Q: The target is an Asp23/Gls24 family envelope stress response protein from Lacticaseibacillus.

Target sequence: MTEHNLHFDDHVLEKIVALTAQEIPGVYRLEGNLITNVADKLRKTPNQTKGVAIDMPDDDHVQVTLDAILHYGQAAQDVFAEVTEAITERVLELTGLTVDKIDMTVKDMLTDAEIAEQENKDRDQTDAKADPKAEKTAPAMA

Starting nanobody, numbered sequentially along the chain: QVQLQESGGGLVQAGGSLRLSCAASGSISSRSIMGWYRQAPGKQREFVAISVGSASNVAGSVKGRFTISRDNAKNTVYLQMNSLEPEDTAVYYCNVRVGGLEYWGQGTQVTVSA

Backbone model:
Amino acid sequence: MTEHNLHFDDHVLEKIVALTAQEIPGVYRLEGNLITNVADKLRKTPNQTKGVAIDMPDDDHVQVTLDAILHYGQAAQDVFAEVTEAITERVLELTGLTVDKIDMTVKDMLTDAEIAEQENKDRDQTDAKADPKAEKTAPAMA
Amino acid sequence: QVQLQESGGGLVQAGGSLRLSCAASGSISSRSIMGWYRQAPGKQREFVAISVGSASNVAGSVKGRFTISRDNAKNTVYLQMNSLEPEDTAVYYCNVRVGGLEYWGQGTQVTVSA
């Protein structure tokens, strides 16, 4: 019998989970994935895995912890159900691993006005002269 | 996924006006964040304007001259540019965020002559 083994670093699982959660429209962003003048100047791309923690209790199971900021207005339980379904399906599809626990903490729920103000503060280089390296190029996605 | 098509760029005299449009196709909602950026030759791409639901904001450098608006039924965001100056010359890019994922258009050239 020829032995074949496939293993995944936590980083791979973190990336799959983070990208999948961020597809859900009710999710504004994962905590730590906000564009800031400080956090992004050390990377060519935003840190796509912030707000995600992975634990693997054994070789076949994955446990996920998420810190998320949501749009105000949609019930958080409905957003959580969408996130849970998408992550469970995508992890199984791409890795064959079973997600058996997902913990999501809603760190904030922001109104449209709050998001518009936050995005203006984060992105307007006119007011960001104290730390001009926060955003070098757009698009920053890989 | 999301595809973006900008239009409405062109050549205009200083003091003139242009209206840019960006139509989004694919899975977007009224909560999707839509915006405009621009990049002049030899410069970094810079933020111009953002629309989130019924709220909006613009960069300080264009405040009072540029207005962003949105037609959610058409998944289209507009940038009304008034009192244009030669310094506004750039490629203008549409940006859409769905959840936390960003999508970019191909850009439309705006040239403001003295």
């Amino acid at each position: 019998m020829t032995e074949h083994n496939l293993h995944f670093d936590d980083h791979v699982l973190e990336k799959i989970v983070a990208l999948t959660a961020q597809e859900i429209p009710g999710v504004y962003r994962l905590e730590g994935n906000l564009i800031t003048n400080v956090a992004d100047k050390l990377r060519k791309t935003p840190n796509q895995t912030k707000g995600v923690a992975i634990d693997m209790p054994d070789d076949d199971h994955v446990q996920v912890t998420l810190d998320a900021i949501l749009h105000y207005g949609q019930a958080a339980q409905d957003v959580f159900a969408e996130v849970t379904e998408a992550i469970t399906e995508r992890v199984l599809e791409l890795t064959g691993l079973t997600v058996d626990k997902i913990d999501m903490t809603v760190k904030d729920m922001l109104t449209d006005a709050e998001i518009a103000e936050q995005e203006n503060k984060d992105r307007d280089q006119t007011d960001a002269k104290a730390d001009p390296k926060a955003e070098k190029t757009a698009p920053a996605m890989a | 996924q999301v595809q973006l098509q900008e239009s409405g760029g062109g050549l205009v005299q200083a003091g003139g006006s242009l209206r840019l449009s960006c139509a989004a196709s694919g899975s977007i909602s009224s909560r999707s964040i839509m915006g405009w950026y621009r990049q002049a030759p030899g410069k970094q791409r810079e933020f111009v304007a953002i629309s989130v639901g019924s709220a909006s904001n613009v960069a300080g450098s264009v405040k009072g001259r540029f207005t962003i608006s949105r037609d959610n039924a058409k998944n289209t965001v507009y940038l009304q540019m008034n009192s244009l100056e030669p310094e506004d010359t750039a490629v203008y890019y549409c940006n859409v965020r769905v959840g936390g994922l960003e999508y970019w258009g191909q850009g439309t050239q705006v040239t403001v002559s003295a």

A: All structures and changes in binding here are predictions, not measurements.

Q: In the binder's CDR3, G100 makes a backbone-to-backbone hydrogen bond with target Q22. What would you expect G100N to do to binding?

A: Probably nothing, so the starting design remains the current lead. N100 still bonds to Q22 and reaches the backbone of target L30, N33 and I35. The pose shifts, however, and binder F47 and N57 lose some packing, which may cancel the gains.

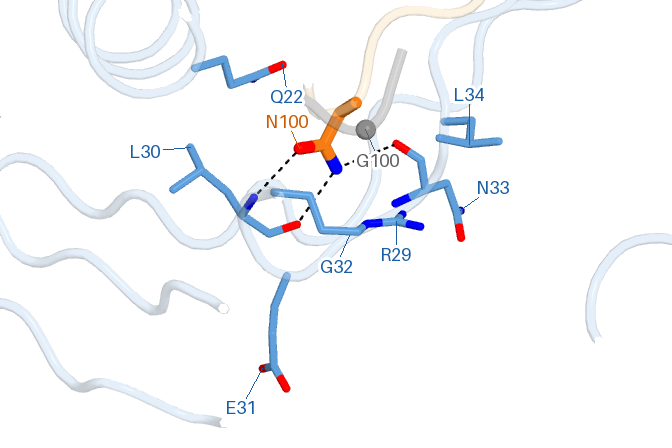
G100N near target Q22, L30 and N33, with the old binder overlaid on the new pose, the old side chain gray, the new one orange and target residues blue. These views use one predicted model apiece and draw its polar contacts as dashes; the description keeps to bonds found in a majority of the models.

Q: Binder I33 in CDR1 lies against target Y28 and I115. In CDR2, V52 contacts target D112, I115 and A116, while N57 hydrogen-bonds to E117 and touches N120. Should I expect I33Q/V52Y/N57Y to boost binding?

A: No, expect a steep decline. No reliable bound structure emerges. The variant makes a hydrophobic contact polar and adds two large rings against a target helix, but their effects cannot be separated.

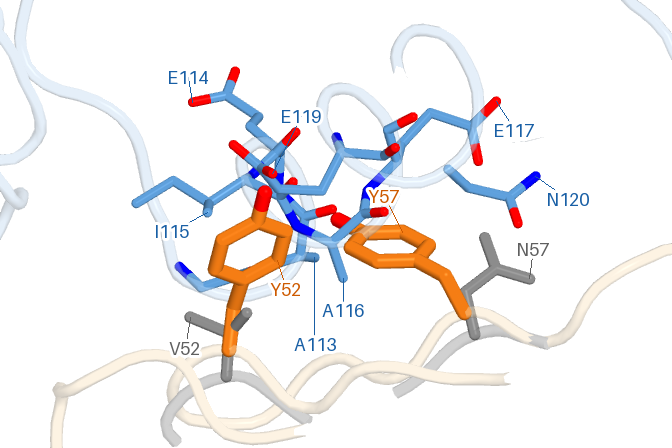
V52Y and N57Y overlaid on the earlier pose, beside target D112, I115, A116, E117 and N120.

Q: Binder G53 and S56 in CDR2 graze target D112 and A116, respectively. R97 in CDR3 forms a salt bridge with target E119, despite the like charges of R29 and R123 nearby. What happens with G53D/S56P/R97L?

A: Predicted binding gets much weaker, and the binder's placement is uncertain. Leucine cannot keep the salt bridge, aspartate brings negative charge toward D112, and proline constrains the loop. Any of these could contribute.

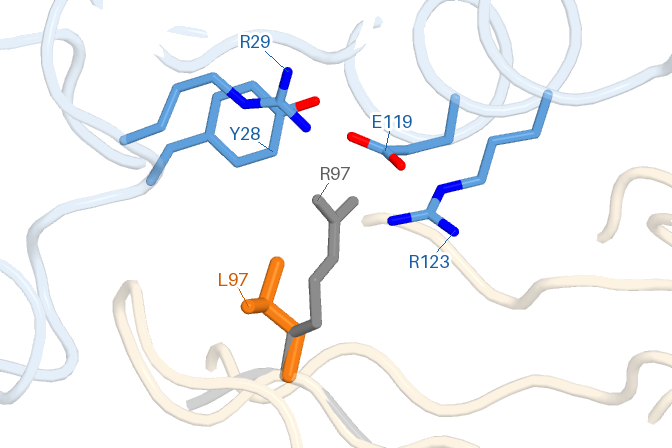
R97L overlaid on the earlier pose, among target Y28, R29, E119 and R123.

Q: Binder G99 in CDR3 brushes target Q22, I24, P25, V27 and Y28. Would S56A/R97K/G99M, which also alters the light A116 contact and the E119 salt bridge, count as affinity-maturing?

A: No, it erodes predicted affinity, again without a dependable pose. Lysine keeps the charge but lacks arginine's reach and forked tip. That might matter, though the other two substitutions could equally be responsible.

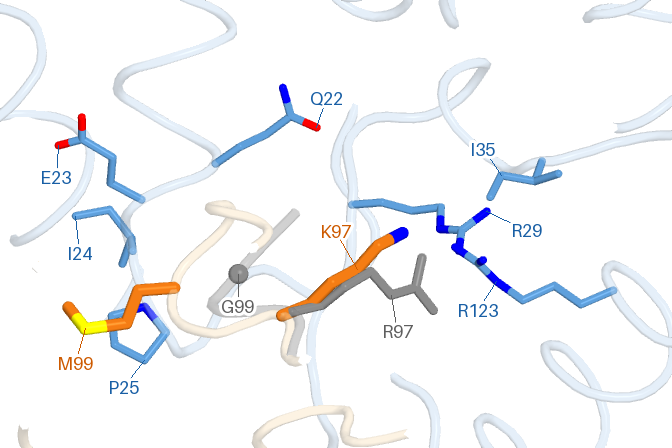
R97K and G99M overlaid on the earlier pose, near target Q22, P25, R29 and R123.

Q: Binder L101 in CDR3 rests on target Q22 and E23. How would you expect L101R to affect binding?

A: It probably strengthens it, and this variant becomes the current lead. R101 has no consistent target contact here, so the contacts do not readily explain the gain. The pose shifts, bringing binder I33 onto target E119 and binder I50 onto R123, while G100 loses its bond to Q22. A positive charge may suit the neighborhood of acidic E23 better than leucine does.

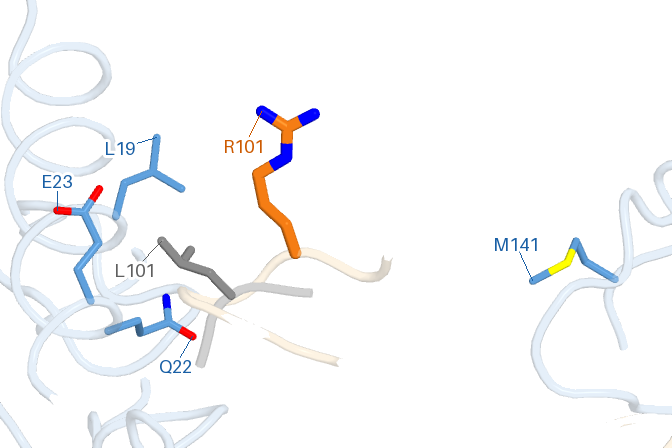
L101R with target L19, Q22 and E23.

Q: Binder V52 now sits on target I115 and A116, and A55 in CDR2 on D112 and A113. N95 in CDR3 hydrogen-bonds to target R123. Is V52I/A55P/N95L likely to boost binding?

A: No, a sharp decline is likely, and no trustworthy pose is found. Leucine cannot make the side-chain hydrogen bond that asparagine can, while the other two substitutions may crowd or bend CDR2 where it meets the helix. The blame cannot be assigned from this variant.

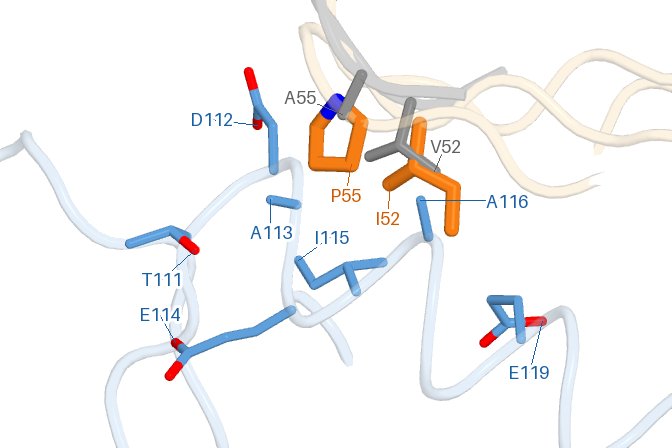
V52I and A55P overlaid on the earlier pose, against target D112, A113, I115 and A116.

Q: Binder A59, at the end of CDR2, only skims target N120 and D124. What happens if we go with A59N?

A: Modelled binding gets weaker. N59 makes only slight contact with D124, and the pose shifts so that binder F47 no longer packs against D124 and binder G60 loses its backbone hydrogen bond to it. The larger side chain seems to disturb its neighbors without adding anything itself.

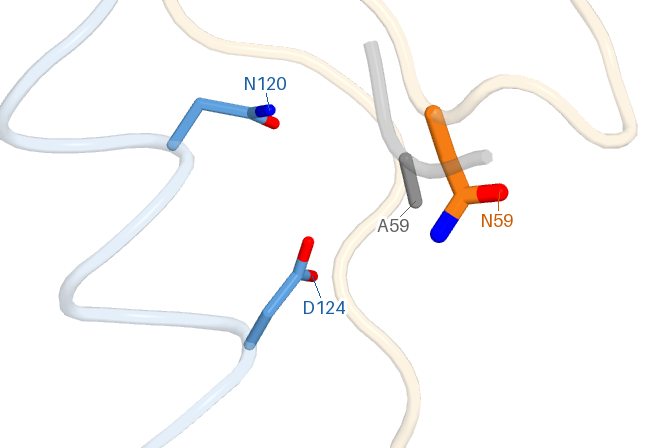
A59N beside target N120 and D124.

Q: Binder R31 in CDR1 leans on target H71, V52 covers I115 and A116, and S56 grazes A116. Would R31H/V52I/S56T mature affinity?

A: No, predicted affinity falls a long way, with no convincing pose. V52I and S56T each add just one carbon, but CDR2 may have little room to spare. The change at 31 could also be at fault.

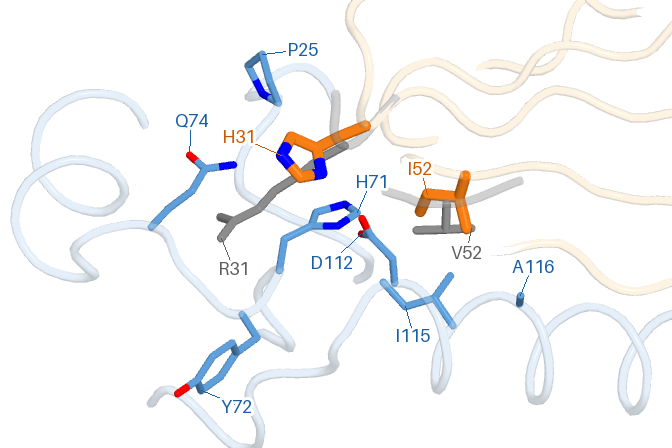
R31H and V52I near target H71, Q74, I115 and A116.

Q: Binder I33 contacts target Y28 and E119, A55 contacts D112 and A113, and N57 bonds to E117 while touching N120. What do you expect from I33T/A55E/N57D?

A: Probably much weaker binding, and the complex cannot be modelled with confidence. Two new negative charges would face a helix carrying D112 and E117, so repulsion is plausible. Threonine also offers less hydrophobic surface to Y28.

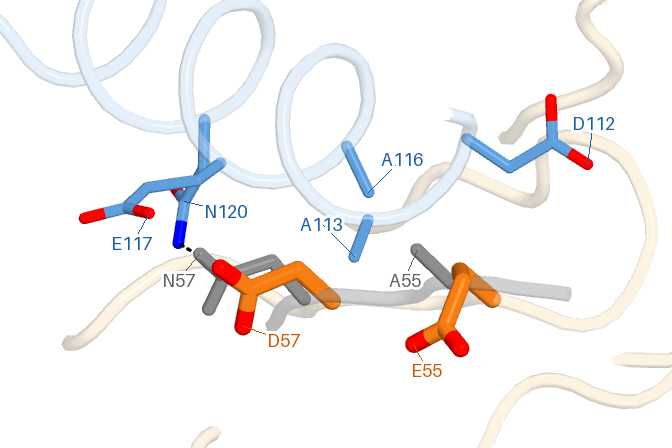
A55E and N57D beside target D112, A113, E117 and N120.

Q: Binder G53 makes only glancing contact with target D112. Should I expect a boost from G53N?

A: No, expect no real change, and the current lead stays. N53 packs against D112 and hydrogen-bonds to it, but in the shifted pose binder S54 loses its backbone bond to the same residue. This looks like one hydrogen bond traded for another.

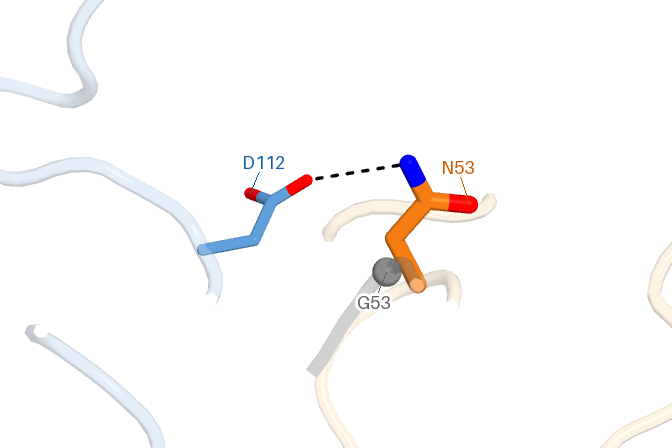
G53N beside target D112, with the old binder overlaid on the new pose.

Q: What happens with A55P alone, where the binder's alanine nestles against target D112 and A113?

A: Predicted binding gets far weaker, leaving no reliable pose. Proline restricts the backbone and removes its amide hydrogen, which may distort this turn of CDR2. That could be enough to account for the earlier V52I/A55P/N95L result, though it does not clear the other two substitutions.

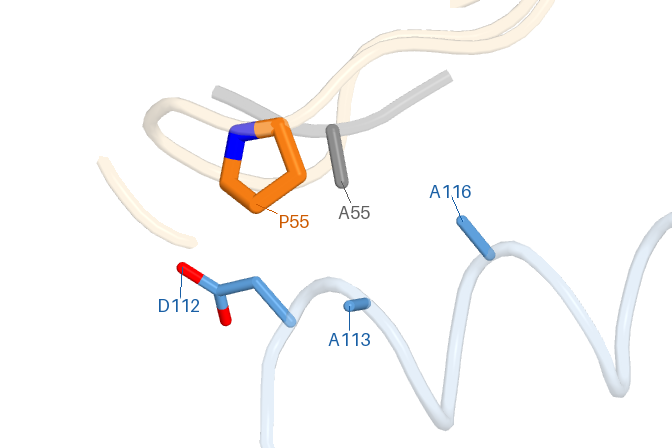
A55P against target D112, A113 and A116.

Q: Binder R31 touches target H71, I50 in CDR2 lies on E119 and R123, and G99 now brushes L19, Q22 and E23. Would R31Y/I50V/G99F be considered affinity-maturing?

A: Yes, it raises predicted affinity greatly and becomes the current lead, with R101 carried along. Y31 spreads over target P25, G26 and H71 and hydrogen-bonds to Q74. F99 also settles on P25, and V50 keeps the E119 contact. Binder G100 regains its bond to Q22, while binder Y37 and E102 lose their polar links to R123. Aromatic rings pack well against proline, so covering P25 may explain the gain, but this variant cannot apportion the credit.

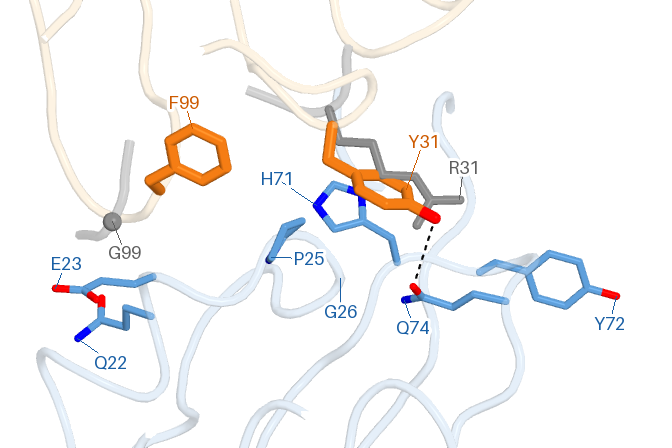
R31Y and G99F around target P25, G26, H71 and Q74.

Q: Binder I33 still sits against target Y28 and E119. What would you expect I33F to do?

A: Probably weaken binding severely, with no credible pose to inspect. Phenylalanine is hydrophobic too, so the likely problem is size or shape: a rigid ring may not fit where the branched chain does.

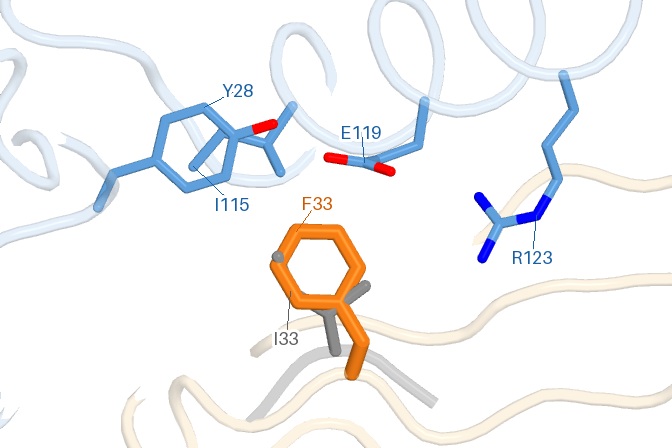
I33F among target Y28, I115, E119 and R123.

Q: In the current lead, binder V52 rests on target D112, I115 and A116. Should I expect V52Y by itself to boost binding?

A: No, expect a large decline. Y52 reaches target H71 and hydrogen-bonds to it, but the pose moves. Binder Y31 comes off G26, I33 comes off Y28, and G60 loses its bond to D124. The ring appears to make its new contact by displacing the binder elsewhere.

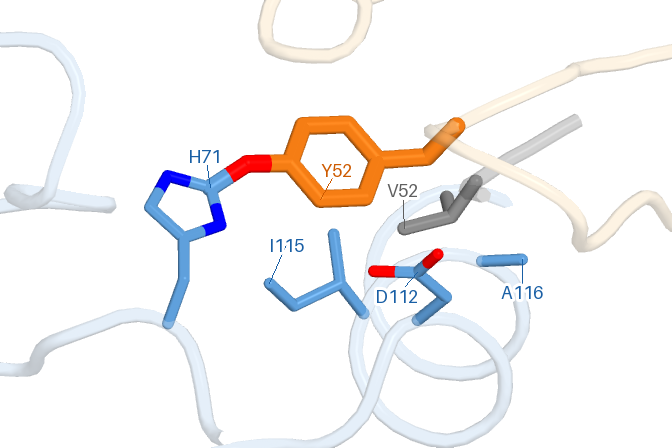
V52Y with target H71, D112, I115 and A116.

Q: Binder Y31 covers target P25, G26 and H71 and bonds to Q74. G35 in CDR1 grazes target R123, and F99 lies on P25. What happens with Y31S/G35V/F99I?

A: Modelled binding gets much weaker. S31 hardly reaches H71, I99 moves to E23, and V35 presses on R123. The pose shifts, and binder S54 and N95 lose their bonds to D112 and R123. Taking both rings off P25 is a likely cause, although the added bulk at 35 may contribute.

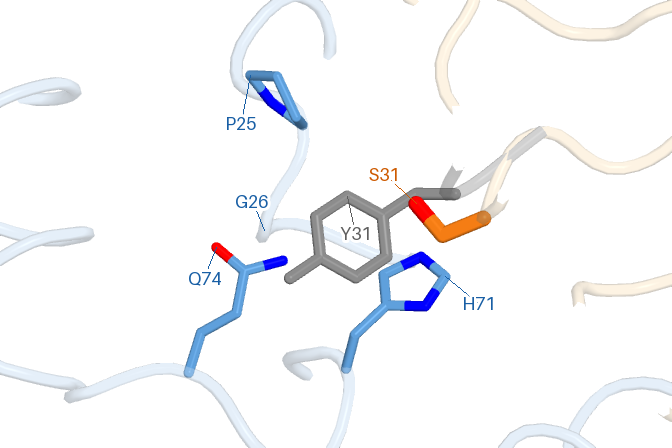
Y31S near target P25, G26, H71 and Q74.

Q: Would Y31R alone, putting the original arginine where the binder's tyrosine meets target P25, G26, H71 and Q74, mature affinity?

A: No, it lowers predicted affinity. R31 retains only the H71 contact, and the shifted pose again lacks the S54 and N95 bonds. Since V50 and F99 are still present, this shows that tyrosine contributes in its own right, probably by combining a flat packing surface with a hydroxyl for Q74.

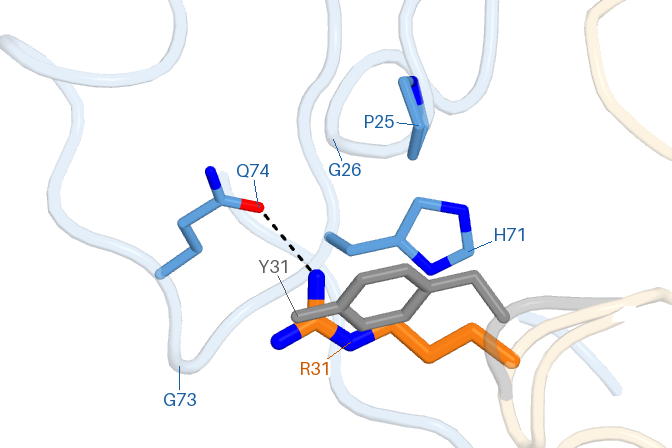
Y31R near target P25, G26, H71 and Q74.

Q: Binder A59 still just skims target N120 and D124. How do you expect A59F to affect binding?

A: It probably weakens it greatly. F59 packs against D124, but as with A59N, the pose shifts and binder F47 and G60 lose their hold on that residue. S54 also loses its bond to D112. A polar and an aromatic replacement both do worse, suggesting that this position needs to stay small.

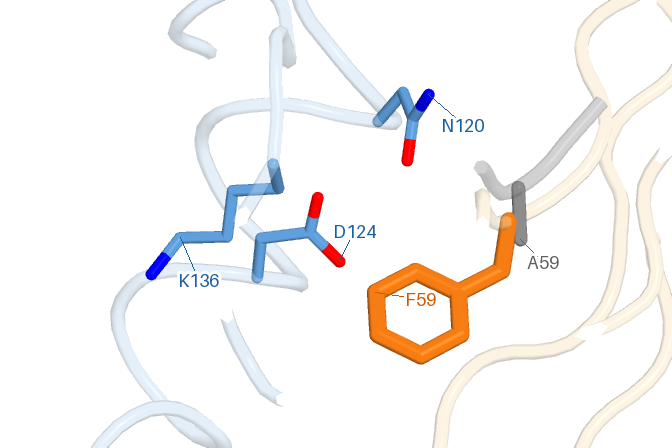
A59F with target N120, D124 and K136.

Q: Binder G53 grazes target D112, G100 bonds to the Q22 backbone, and R101 forms a salt bridge with E23 in the current lead. Should I expect G53Y/G100P/R101Y to boost binding?

A: No, a decline is predicted. Y53 scarcely contacts D112, P100 packs against L19 instead of bonding to Q22, and Y101 finds no lasting partner. Binder I33 also leaves Y28. Losing two polar links in CDR3 is a plausible cause, though no substitution is isolated.

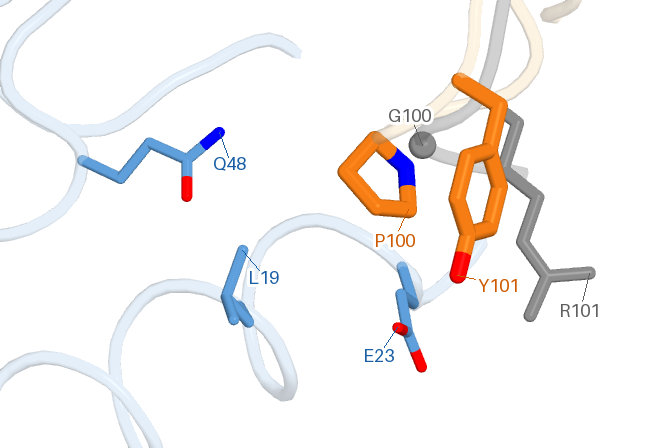
G100P and R101Y near target L19, E23 and Q48, with the old binder overlaid on the new pose.

Q: Which design comes out best overall?

A: The one carrying R31Y/I50V/G99F/L101R. It is predicted to bind far better than the starting nanobody, and its interface is modelled with confidence.

Final sequence: QVQLQESGGGLVQAGGSLRLSCAASGSISSYSIMGWYRQAPGKQREFVAVSVGSASNVAGSVKGRFTISRDNAKNTVYLQMNSLEPEDTAVYYCNVRVFGREYWGQGTQVTVSA

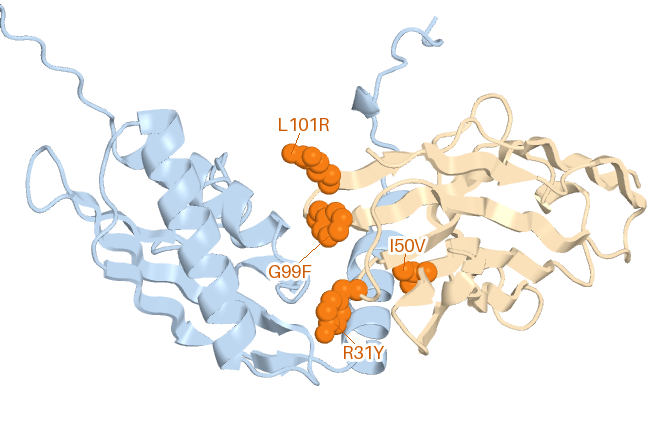
The final complex, with the target pale blue, the binder pale orange and the side chains that differ from the start as orange spheres.

Q: What does this target want from a binder?

A: The predictions favor aromatic cover around target P25. Tyrosine at binder position 31 has the most direct support, reaching G26, H71 and Q74 as well. F99 shares that patch, though neither it nor V50 is tested alone. Nearby, they favor arginine over leucine at 101, facing target E23, and the best design keeps the G100 backbone bond to Q22.

Against target Y28 and the helix from D112 to D124, they favor compact side chains on the binder: I33, V52, A55 and A59. Binder Y37 and F47 pack against R123, and polar links run along the helix, from S54 to D112, N57 to E117 and N120, R97 to E119, N95 to R123 and G60 to D124. These look worth preserving, although the side chains at 57, 95 and 97 are only ever changed in combinations.

The predictions argue against rings at 33 or 52, proline at 55 and extra bulk at 59, and more tentatively against acidic residues in CDR2. An added hydrogen bond, as at 53 or 100, brings no predicted gain when existing contacts are lost in exchange.